# Fitting an antibody to a helical Sel1 repeat surface

How can one binder suit a surface that mixes oily side chains with charges of both signs? Burying a hydrophobic group usually pays, while burying a charge without a partner is costly. A largely helical site on a Sel1 repeat family protein from a Hyphomicrobiales bacterium poses this problem to an antibody Fv. All structures and binding outcomes here are computed by a model, not measured.

Target: MHNLAVGASARDDGKADYALASKWYQEAASYGLADSQFNLGILSEHGLGVPTNLAEAYKWFALAAKNGDQEAAKRRELVKLEARSYRACRGRRGRQGLEG

Starting design: VH: QVQLQQSDAELVKPGASVKISCKASGYNFTRYLAHWVKQKPEQGLEWIGYIFAGIGLIKYNEKFKGKATLTADKSSSTAYMQLNSLTSEDSAVYFCKMYPHEYWGQGTTLTVSS VL: DIVMTQSQKFMSTSLGNRVSVTCKASQNLLVKRAWFQQKPGQSPKTLIYSAIIKFSGVPDRFTGSGSGTDFTLTINNVQSEDLAEYFCQQYVDPPFTFGGGTKLEIK

Predicted starting complex, target first:
């Protein structure tokens, strides 16, 4: 497991740092480490360094969970609930637009 | 069981600095987004920033740049917030929060008094 | 910055009643919004996240609803332990802003 030093490559405006995220993604893909997979799940879930993608987050957490990571299994199920909420809110947005 | 333990209340003079800690137990620190939140009774809750020590990502609320400095110590699973050039406007309760909506620390009361 | 507005600072009700705490955002939001409860002298606690999902251990009488810019936390069958301040928050874009809070008093 490779931990990044605190403060390395951080951006002060909150914008994505694609170089950092891409490096993390490549490292996880190369080694299959549960910690790296979990952190990539967090990045995708919250849109940190990459666009928010709940399906991608689910896949990262599922991979870590397959390797016995219990926290990842919990996050996998929570992301599934978030995806359902997203679909519900998107459906309501369509109806809201008709009335507005 | 996950717990966040913050450092004790501080009483300090204007112009000083203070460093507030938030120690996480029961978790691998490299997996946390450690958020910091300021609460004054009449102003409600203000988000200060976060640090994601596992990937070295820090984000500040623009309002607190230069006032707050966020750091972390992975070996002790502790997040830190230093507040500089203290004034009475910095008197508040400061909370750490790990993951957006999961756990909150007990709060650290800072009183800046001459 | 995204502004979250809770127009009612104080609300008063009786045990068993239904109350609605409202929150208005300065722009359309989808799922990255939450509700928190803070009892006197305590830290905030998460009630609702991802718009409508109840956090573990939160009683069924709490529900989140709304879309677009208007959001509601509904408390059915209000209990004495619901004496608290309630905050909404958005976590779409930094700074992650909170509403001003709504204090619920129980007669």
């Amino acid at each position: 497991m490779h931990n990044l030093a605190v403060g390395a490559s951080a951006r002060d405006d909150g914008k994505a740092d694609y170089a950092l995220a891409s490096k993390w993604y490549q490292e996880a893909a190369s080694y299959g480490l549960a910690d790296s997979q979990f952190n990539l799940g967090i990045l995708s879930e919250h849109g940190l360094g990459v666009p928010t993608n709940l399906a991608e987050a689910y896949k990262w957490f599922a991979l870590a969970a397959k390797n016995g990571d219990q926290e990842a299994a919990k996050r996998r199920e929570l992301v599934k609930l978030e995806a359902r909420s997203y679909r519900a809110c998107r459906g309501r947005r369509g109806r809201q637009g008709l009335e507005g | 069981q996950v717990q966040l333990q913050q450092s004790d209340a501080e009483l300090v003079k204007p112009g000083a600095s203070v460093k507030i800690s938030c120690k996480a137990s029961g978790y691998n620190f490299t997996r946390y987004l450690a958020h910091w939140v300021k609460q004054k009774p009449e102003q409600g809750l203000e988000w200060i920033g976060y640090i994601f020590a596992g990937i070295g990502l820090i984000k500040y609320n623009e309002k607190f740049k230069g006032k707050a400095t966020l750091t972390a110590d992975k070996s002790s699973s502790t997040a830190y917030m230093q507040l500089n050039s203290l004034t009475s406007e910095d008197s508040a309760v400061y909370f750490c929060k790990m993951y957006p909506h999961e756990y909150w620390g007990q709060g650290t009361t800072l009183t800046v008094s001459s | 910055d995204i502004v979250m507005t809770q127009s009612q600072k104080f609300m008063s009700t009786s045990l068993g009643n239904r109350v609605s705490v409202t929150c208005k955002a300065s722009q359309n939001l989808l799922v990255k919004r939450a509700w928190f409860q803070q009892k006197p002298g305590q830290s905030p606690k998460t009630l609702i996240y991802s718009a409508i999902i109840k956090f573990s251990g939160v009683p069924d009488r709490f529900t989140g609803s709304g879309s677009g810019t208007d959001f509601t936390l509904t408390i059915n069958n209000v209990q004495s332990e619901d004496l608290a301040e309630y905050f909404c928050q958005q976590y779409v874009d930094p700074p992650f802003t909170f509403g001003g809070g709504t204090k619920l008093e129980i007669k």

Binder residues carry H: (heavy chain) or L: (light chain), and target residues have no prefix. Numbering is sequential along each chain. Each candidate is compared with the parent sequence, the best design so far, which stays in place unless a replacement is stated.

## H:I55L

Problem: In CDR-H2, H:Ile55 packs against Trp24 and Leu43. How does its isomer leucine compare?

Solution: Predicted binding is about the same. Leucine keeps Leu43 and trades Trp24 for Asn39, apparently an even exchange.

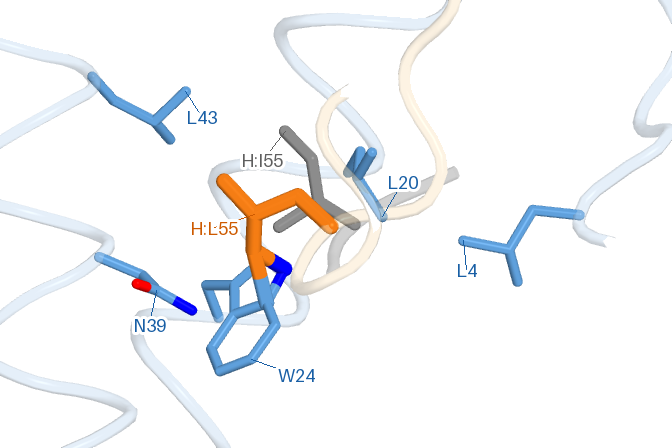
H:I55L near Trp24, Asn39 and Leu43, with the old side chain gray, the new one orange and target residues blue. In every panel, a dashed line is a polar contact in that particular model; some don't hold up in repeat predictions, and the text doesn't count them.

## H:R31H

Problem: H:Arg31 in CDR-H1 forms salt bridges with Asp35, Asp69 and Glu71 and rests on Phe38. Can histidine stand in?

Solution: The calculation has no real preference. Histidine keeps Phe38 and hydrogen-bonds to Asp35, which may suffice, although H:Asn28 loses its own bond to Asp35.

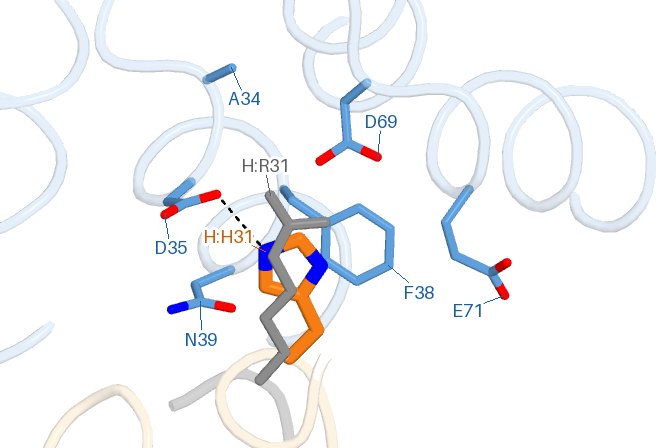
H:R31H with Asp35, Phe38, Asp69 and Glu71.

## H:I58L

Problem: H:Ile58 in CDR-H2 only grazes Arg11. What does leucine change?

Solution: Expected binding hardly moves. New packing on Arg11 and Asp12 and backbone hydrogen bonds to Arg11 and Asp13 bring no evident gain.

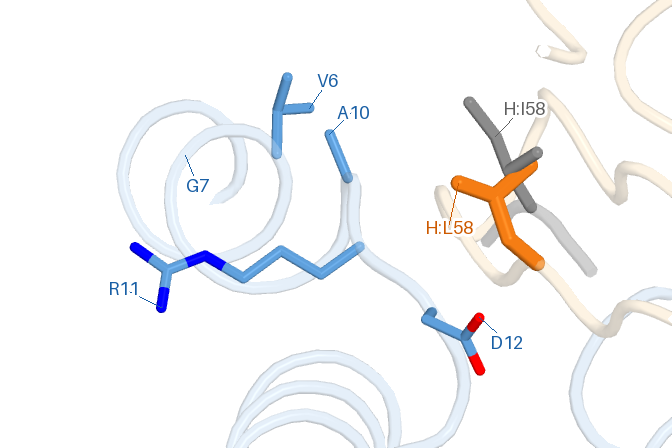
H:I58L beside Arg11 and Asp12.

## H:Y27R, H:F52V and H:I58Y

Problem: H:Tyr27 lies against Glu71, H:Phe52 covers Asn39, Ile42 and Leu43, and H:Ile58 brushes Arg11. What if all three change?

Solution: This candidate is a much poorer predicted binder. The pose shifts, and H:Tyr58 gains contacts around Arg11, but H:Arg27 and H:Val52 find no steady partner. Lost aromatic packing is a plausible cause, though no mutation is isolated.

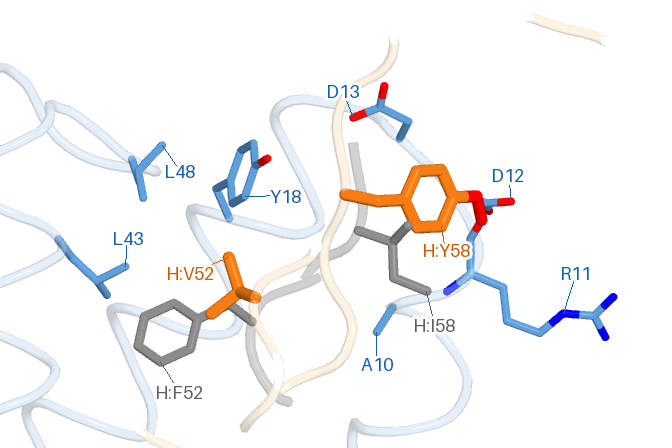
H:I58Y and H:F52V with Arg11, Tyr18, Leu43 and Leu48.

## L:I52S

Problem: L:Ile52 in CDR-L2 scarcely reaches Ser85. How does a small polar residue fare?

Solution: The prediction is essentially unchanged. Serine hydrogen-bonds to Ser85, perhaps merely replacing a bond to water.

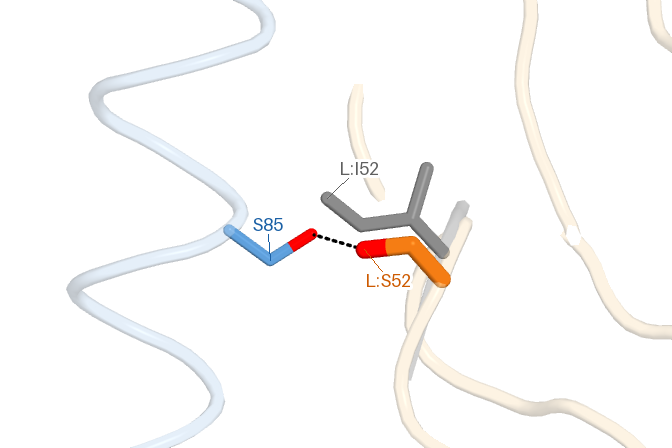
L:I52S next to Ser85.

## H:F52S, H:I55V and L:L30Y

Problem: H:Phe52 and H:Ile55 share Leu43, while L:Leu30 in CDR-L1 meets Tyr86. What follows from shrinking the first two and enlarging the third?

Solution: The calculation strongly disfavors it. In a shifted pose, H:Val55 touches Asn39 and Leu43, and L:Tyr30 touches Tyr86 and Cys89, but H:Ser52 has no stable contact. Removing H:Phe52 is again a suspect, though unproven.

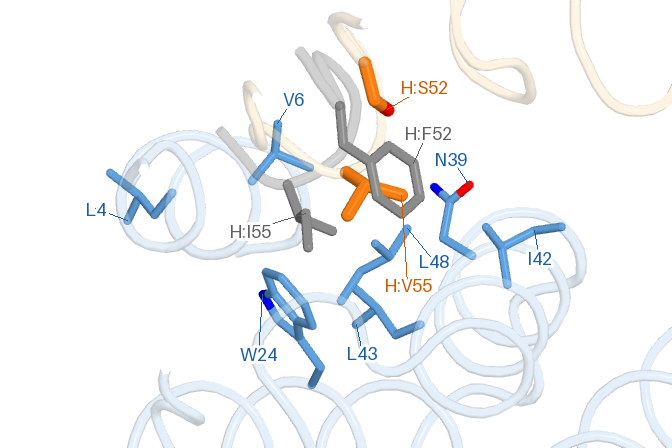
H:I55V and H:F52S with Asn39, Ile42 and Leu43.

## H:R31L, H:Y50G and H:G54A

Problem: H:Arg31 engages the acidic cluster, while H:Tyr50 and H:Gly54 in CDR-H2 skim Leu48 and Asn39, respectively. How does this trio fare?

Solution: It is expected to be a far weaker binder. The model cannot place it reliably, so no contacts can explain the result. Leucine's inability to pair with carboxylates is one possible factor.

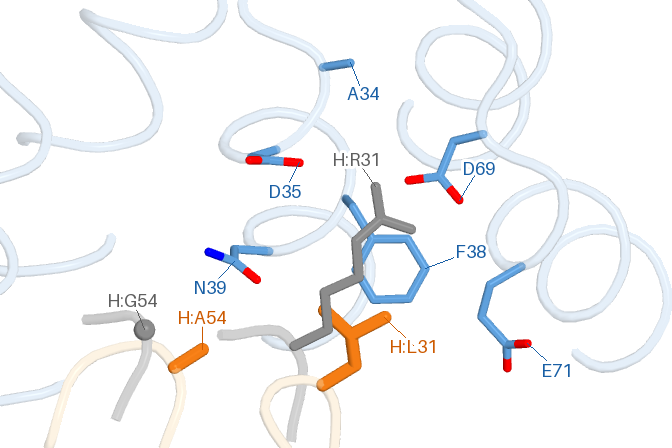
H:R31L and H:G54A with Asp35, Asn39, Asp69 and Glu71.

## L:K32G

Problem: L:Lys32 in CDR-L1 hydrogen-bonds to Thr52. What happens without its side chain?

Solution: The candidate is a poorer predicted binder. Glycine makes no lasting contact, the pose moves, and L:Val31 leaves Cys89. A long polar side chain probably helps anchor this loop.

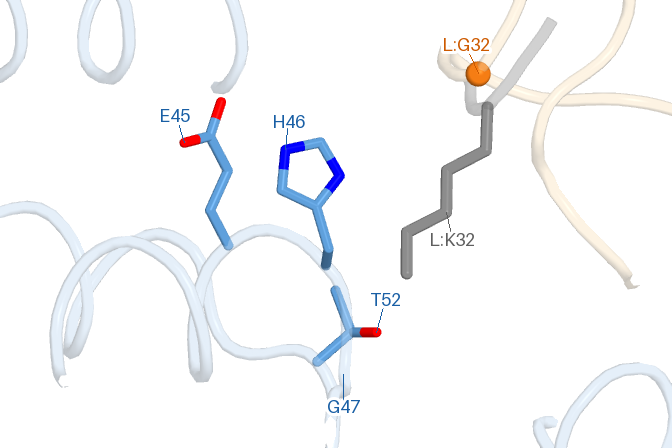
L:K32G near Glu45 and Thr52.

## H:Y50P

Problem: H:Tyr50 has only slight contact with Leu48. What does proline do here?

Solution: Predicted binding is far weaker. Proline has no steady partner, and the pose changes, rearranging light-chain contacts. So small a lost contact explains little; proline may distort the strand supporting CDR-H2.

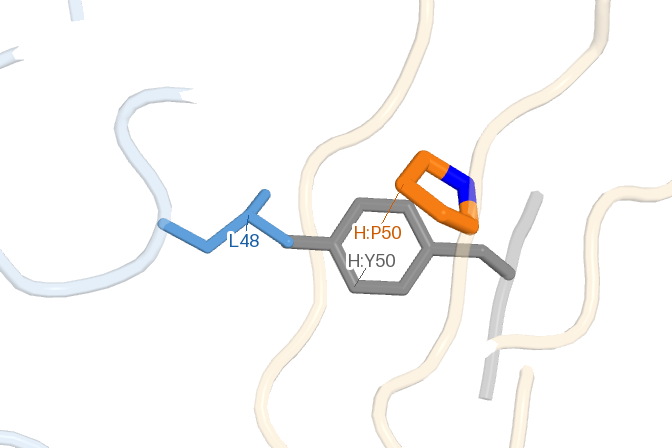
H:Y50P beside Leu48.

## H:R31Q

Problem: H:Arg31 bridges Asp35, Asp69 and Glu71. Can neutral, polar glutamine serve?

Solution: The calculation disfavors it. In an altered pose, glutamine keeps Phe38 and hydrogen-bonds to Asp69. Unlike histidine, it misses Asp35, which H:Asn28 also releases, so that contact may matter more than charge itself.

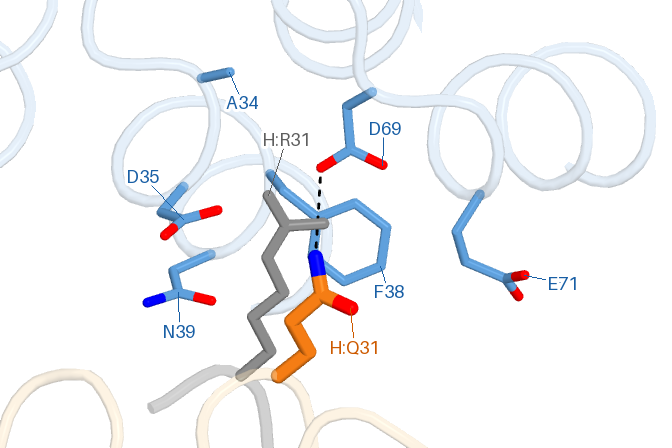
H:R31Q with Asp35, Phe38, Asp69 and Glu71.

## L:R33Y

Problem: L:Arg33 in CDR-L1 lightly brushes Cys89. Does an aromatic ring make a difference?

Solution: The two designs are predicted to bind about equally. The pose shifts and tyrosine finds no regular partner, suggesting this position contributes little.

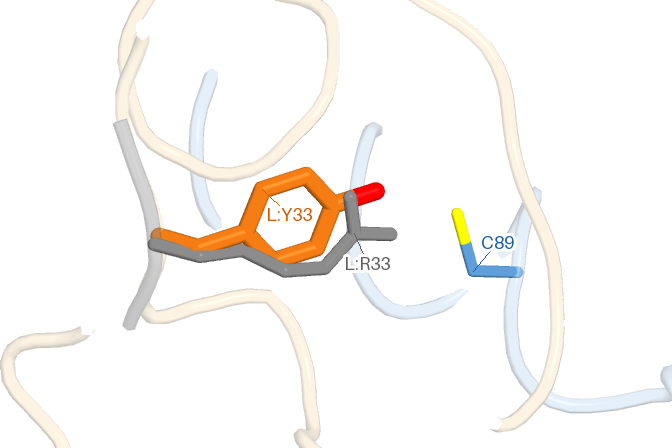
L:R33Y near Cys89.

## H:I55L, L:V31A and L:K32R

Problem: H:Ile55 contacts Trp24 and Leu43, L:Val31 contacts Tyr86 and Cys89, and L:Lys32 bonds to Thr52. How do these mutations combine?

Solution: This is a better predicted binder and becomes the parent sequence, carrying all three forward. In the new pose, L:Arg32 forms a salt bridge with Glu82 and a hydrogen bond to the Glu45 backbone. L:Ala31 sits against Ser85 and Tyr86, and H:Leu55 against Asn39 and Leu43. Since H:I55L alone changed little, the light-chain pair or the combination probably accounts for the gain.

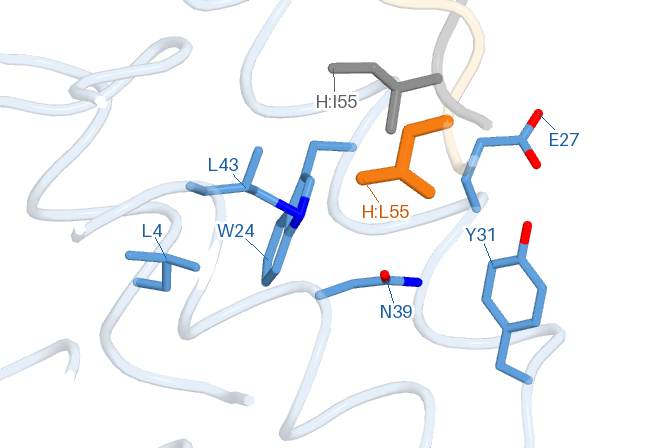
H:I55L with Trp24, Asn39 and Leu43.

## H:R31K, L:A31F and L:R32L

Problem: H:Arg31 holds the acidic cluster, L:Ala31 touches Ser85 and Tyr86, and L:Arg32 links Glu45 and Glu82. What do lysine and two hydrophobic residues bring?

Solution: A weaker binder is expected. The pose moves, with L:Phe31 packing on Thr52, Leu54, Glu82 and Tyr86, and L:Leu32 on His46. Lysine bridges only Asp69. The added packing probably fails to repay the lost salt bridges.

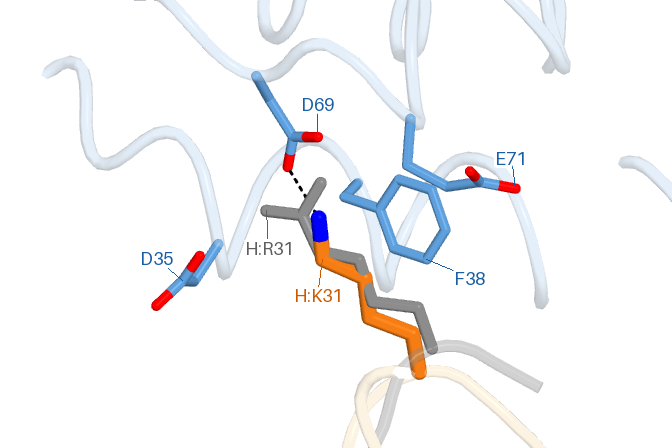
H:R31K with Asp35, Phe38, Asp69 and Glu71.

## H:H101T, L:R33Q and L:Y49Q

Problem: H:His101 in CDR-H3 has no steady partner, L:Arg33 grazes Cys89, and framework L:Tyr49 grazes Leu78. What do these peripheral mutations do?

Solution: The calculation disfavors the set. Of the new residues, only L:Gln49 reaches the target, faintly, at Arg75 and Leu78. Other contacts come and go, leaving no clear explanation.

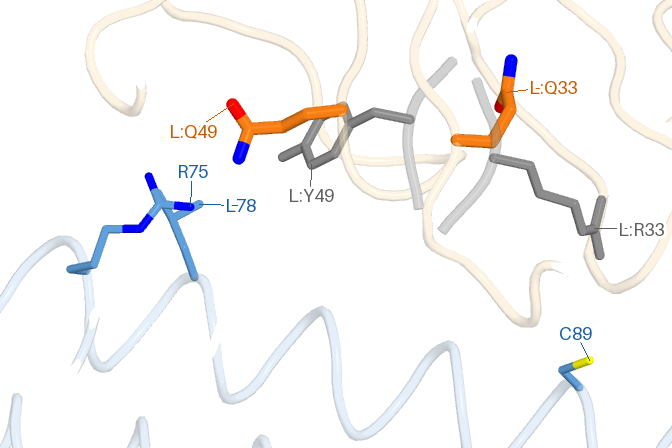
L:Y49Q and L:R33Q with Arg75, Leu78 and Cys89.

## H:L57K

Problem: H:Leu57 in CDR-H2 packs on Leu48. How does a charged side chain compare?

Solution: It makes a poorer predicted binder. Lysine gains a salt bridge to Asp17 and contacts with Ser9 and Tyr18 but abandons Leu48. The hydrophobic contact seems worth more than the ion pair.

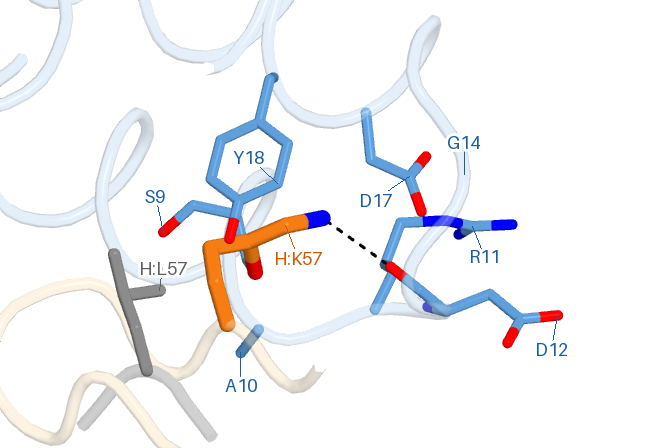
H:L57K with Ser9, Asp17 and Tyr18.

## L:I53G

Problem: L:Ile53 in CDR-L2 rests on Leu81. What is the effect of glycine?

Solution: Weaker binding is expected. The contact disappears, the pose shifts, and L:Ser50 and L:Ile52 both release Ser85. Isoleucine likely steadies the loop against this helix.

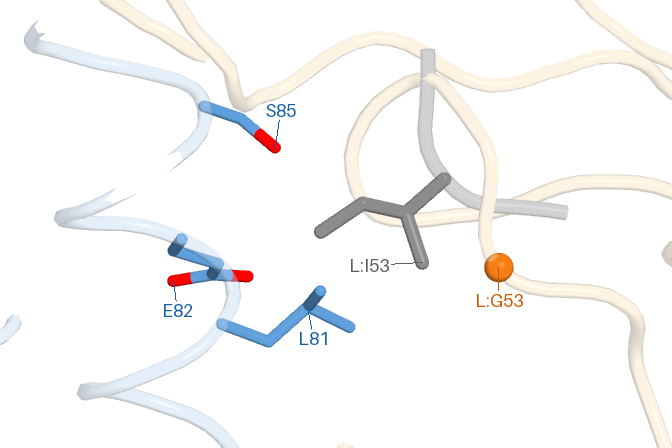
L:I53G with Leu81, Glu82 and Ser85.

## H:Y99Q

Problem: H:Tyr99 in CDR-H3 leans on His46. What happens with slimmer glutamine?

Solution: The calculation favors it, and H:Y99Q joins the parent sequence. Glutamine still packs on His46, while L:Ser50 gains a hydrogen bond to Glu82. Less bulk may let the chains settle better, though the contacts say little.

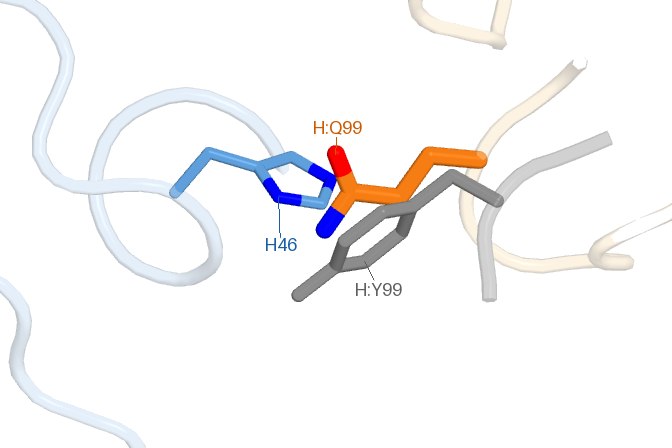
H:Y99Q beside His46.

## H:L33Y, H:L57Y and L:R33Y

Problem: H:Leu33 in CDR-H1 touches His46, H:Leu57 now meets Ser9, Tyr18 and Leu48, and L:Arg33 lies near the like-charged Arg92. How do three tyrosines fare?

Solution: The result is a much poorer predicted binder. H:Tyr33 adds Ile42, H:Tyr57 keeps only Tyr18, and L:Tyr33 has no steady contact. The pose shifts, pulling H:Tyr50 off Leu48 and H:Gln99 off His46. L:R33Y was tolerated in an earlier parent, so crowding by the heavy-chain rings seems likelier.

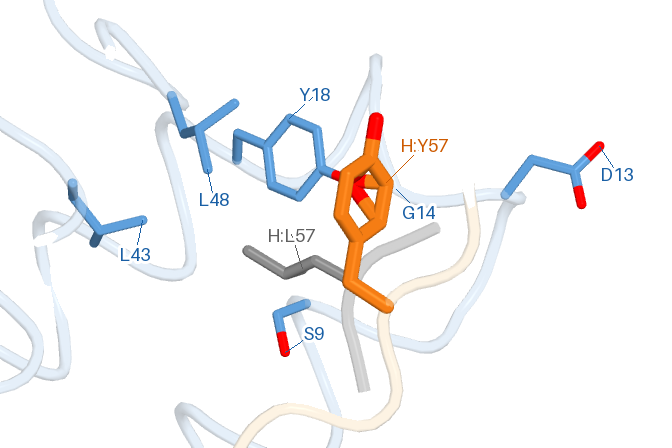
H:L57Y with Ser9, Tyr18 and Leu48.

## What this target wants

The best design carries H:I55L, H:Y99Q, L:V31A and L:K32R. It is a far better predicted binder than the starting design, with a confidently modelled interface.

Final design: VH: QVQLQQSDAELVKPGASVKISCKASGYNFTRYLAHWVKQKPEQGLEWIGYIFAGLGLIKYNEKFKGKATLTADKSSSTAYMQLNSLTSEDSAVYFCKMQPHEYWGQGTTLTVSS VL: DIVMTQSQKFMSTSLGNRVSVTCKASQNLLARRAWFQQKPGQSPKTLIYSAIIKFSGVPDRFTGSGSGTDFTLTINNVQSEDLAEYFCQQYVDPPFTFGGGTKLEIK

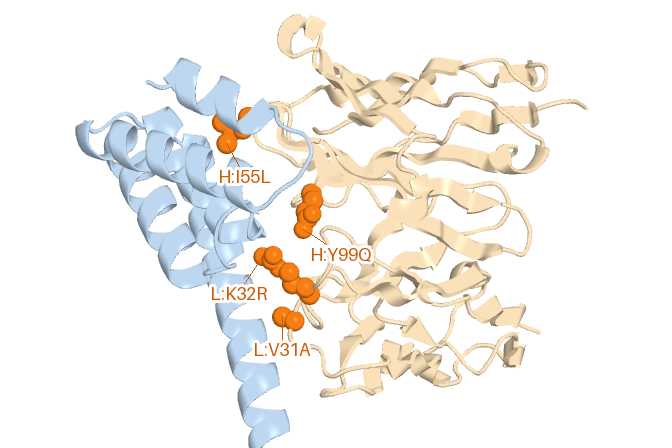
The final complex, with the target pale blue, the binder pale orange and side chains that differ from the start as orange spheres.

On the heavy chain, the predictions favor hydrophobic cover for Ile42, Leu43 and Leu48, supplied by H:Tyr50, H:Phe52, H:Leu55 and H:Leu57, with isoleucine also acceptable at H:55. At H:31 they favor a side chain that reaches Asp35: arginine also pairs with Asp69 and Glu71, while histidine performs comparably in the starting design. Against His46, glutamine at H:99 is preferred to tyrosine.

On the light chain, they favor small L:Ala31 together with L:Arg32, which reaches Glu82 and the Glu45 backbone, and hydrophobic L:Ile53 against Leu81.

The predictions argue against proline at H:50, glycine at L:32 or L:53, glutamine at H:31 and lysine at H:57. Shrinking H:Phe52 and putting tyrosines at H:33 and H:57 also look unfavorable, though both appear only alongside other mutations. Extra hydrogen bonds at the margins, as at H:58 and L:52, bring no predicted gain.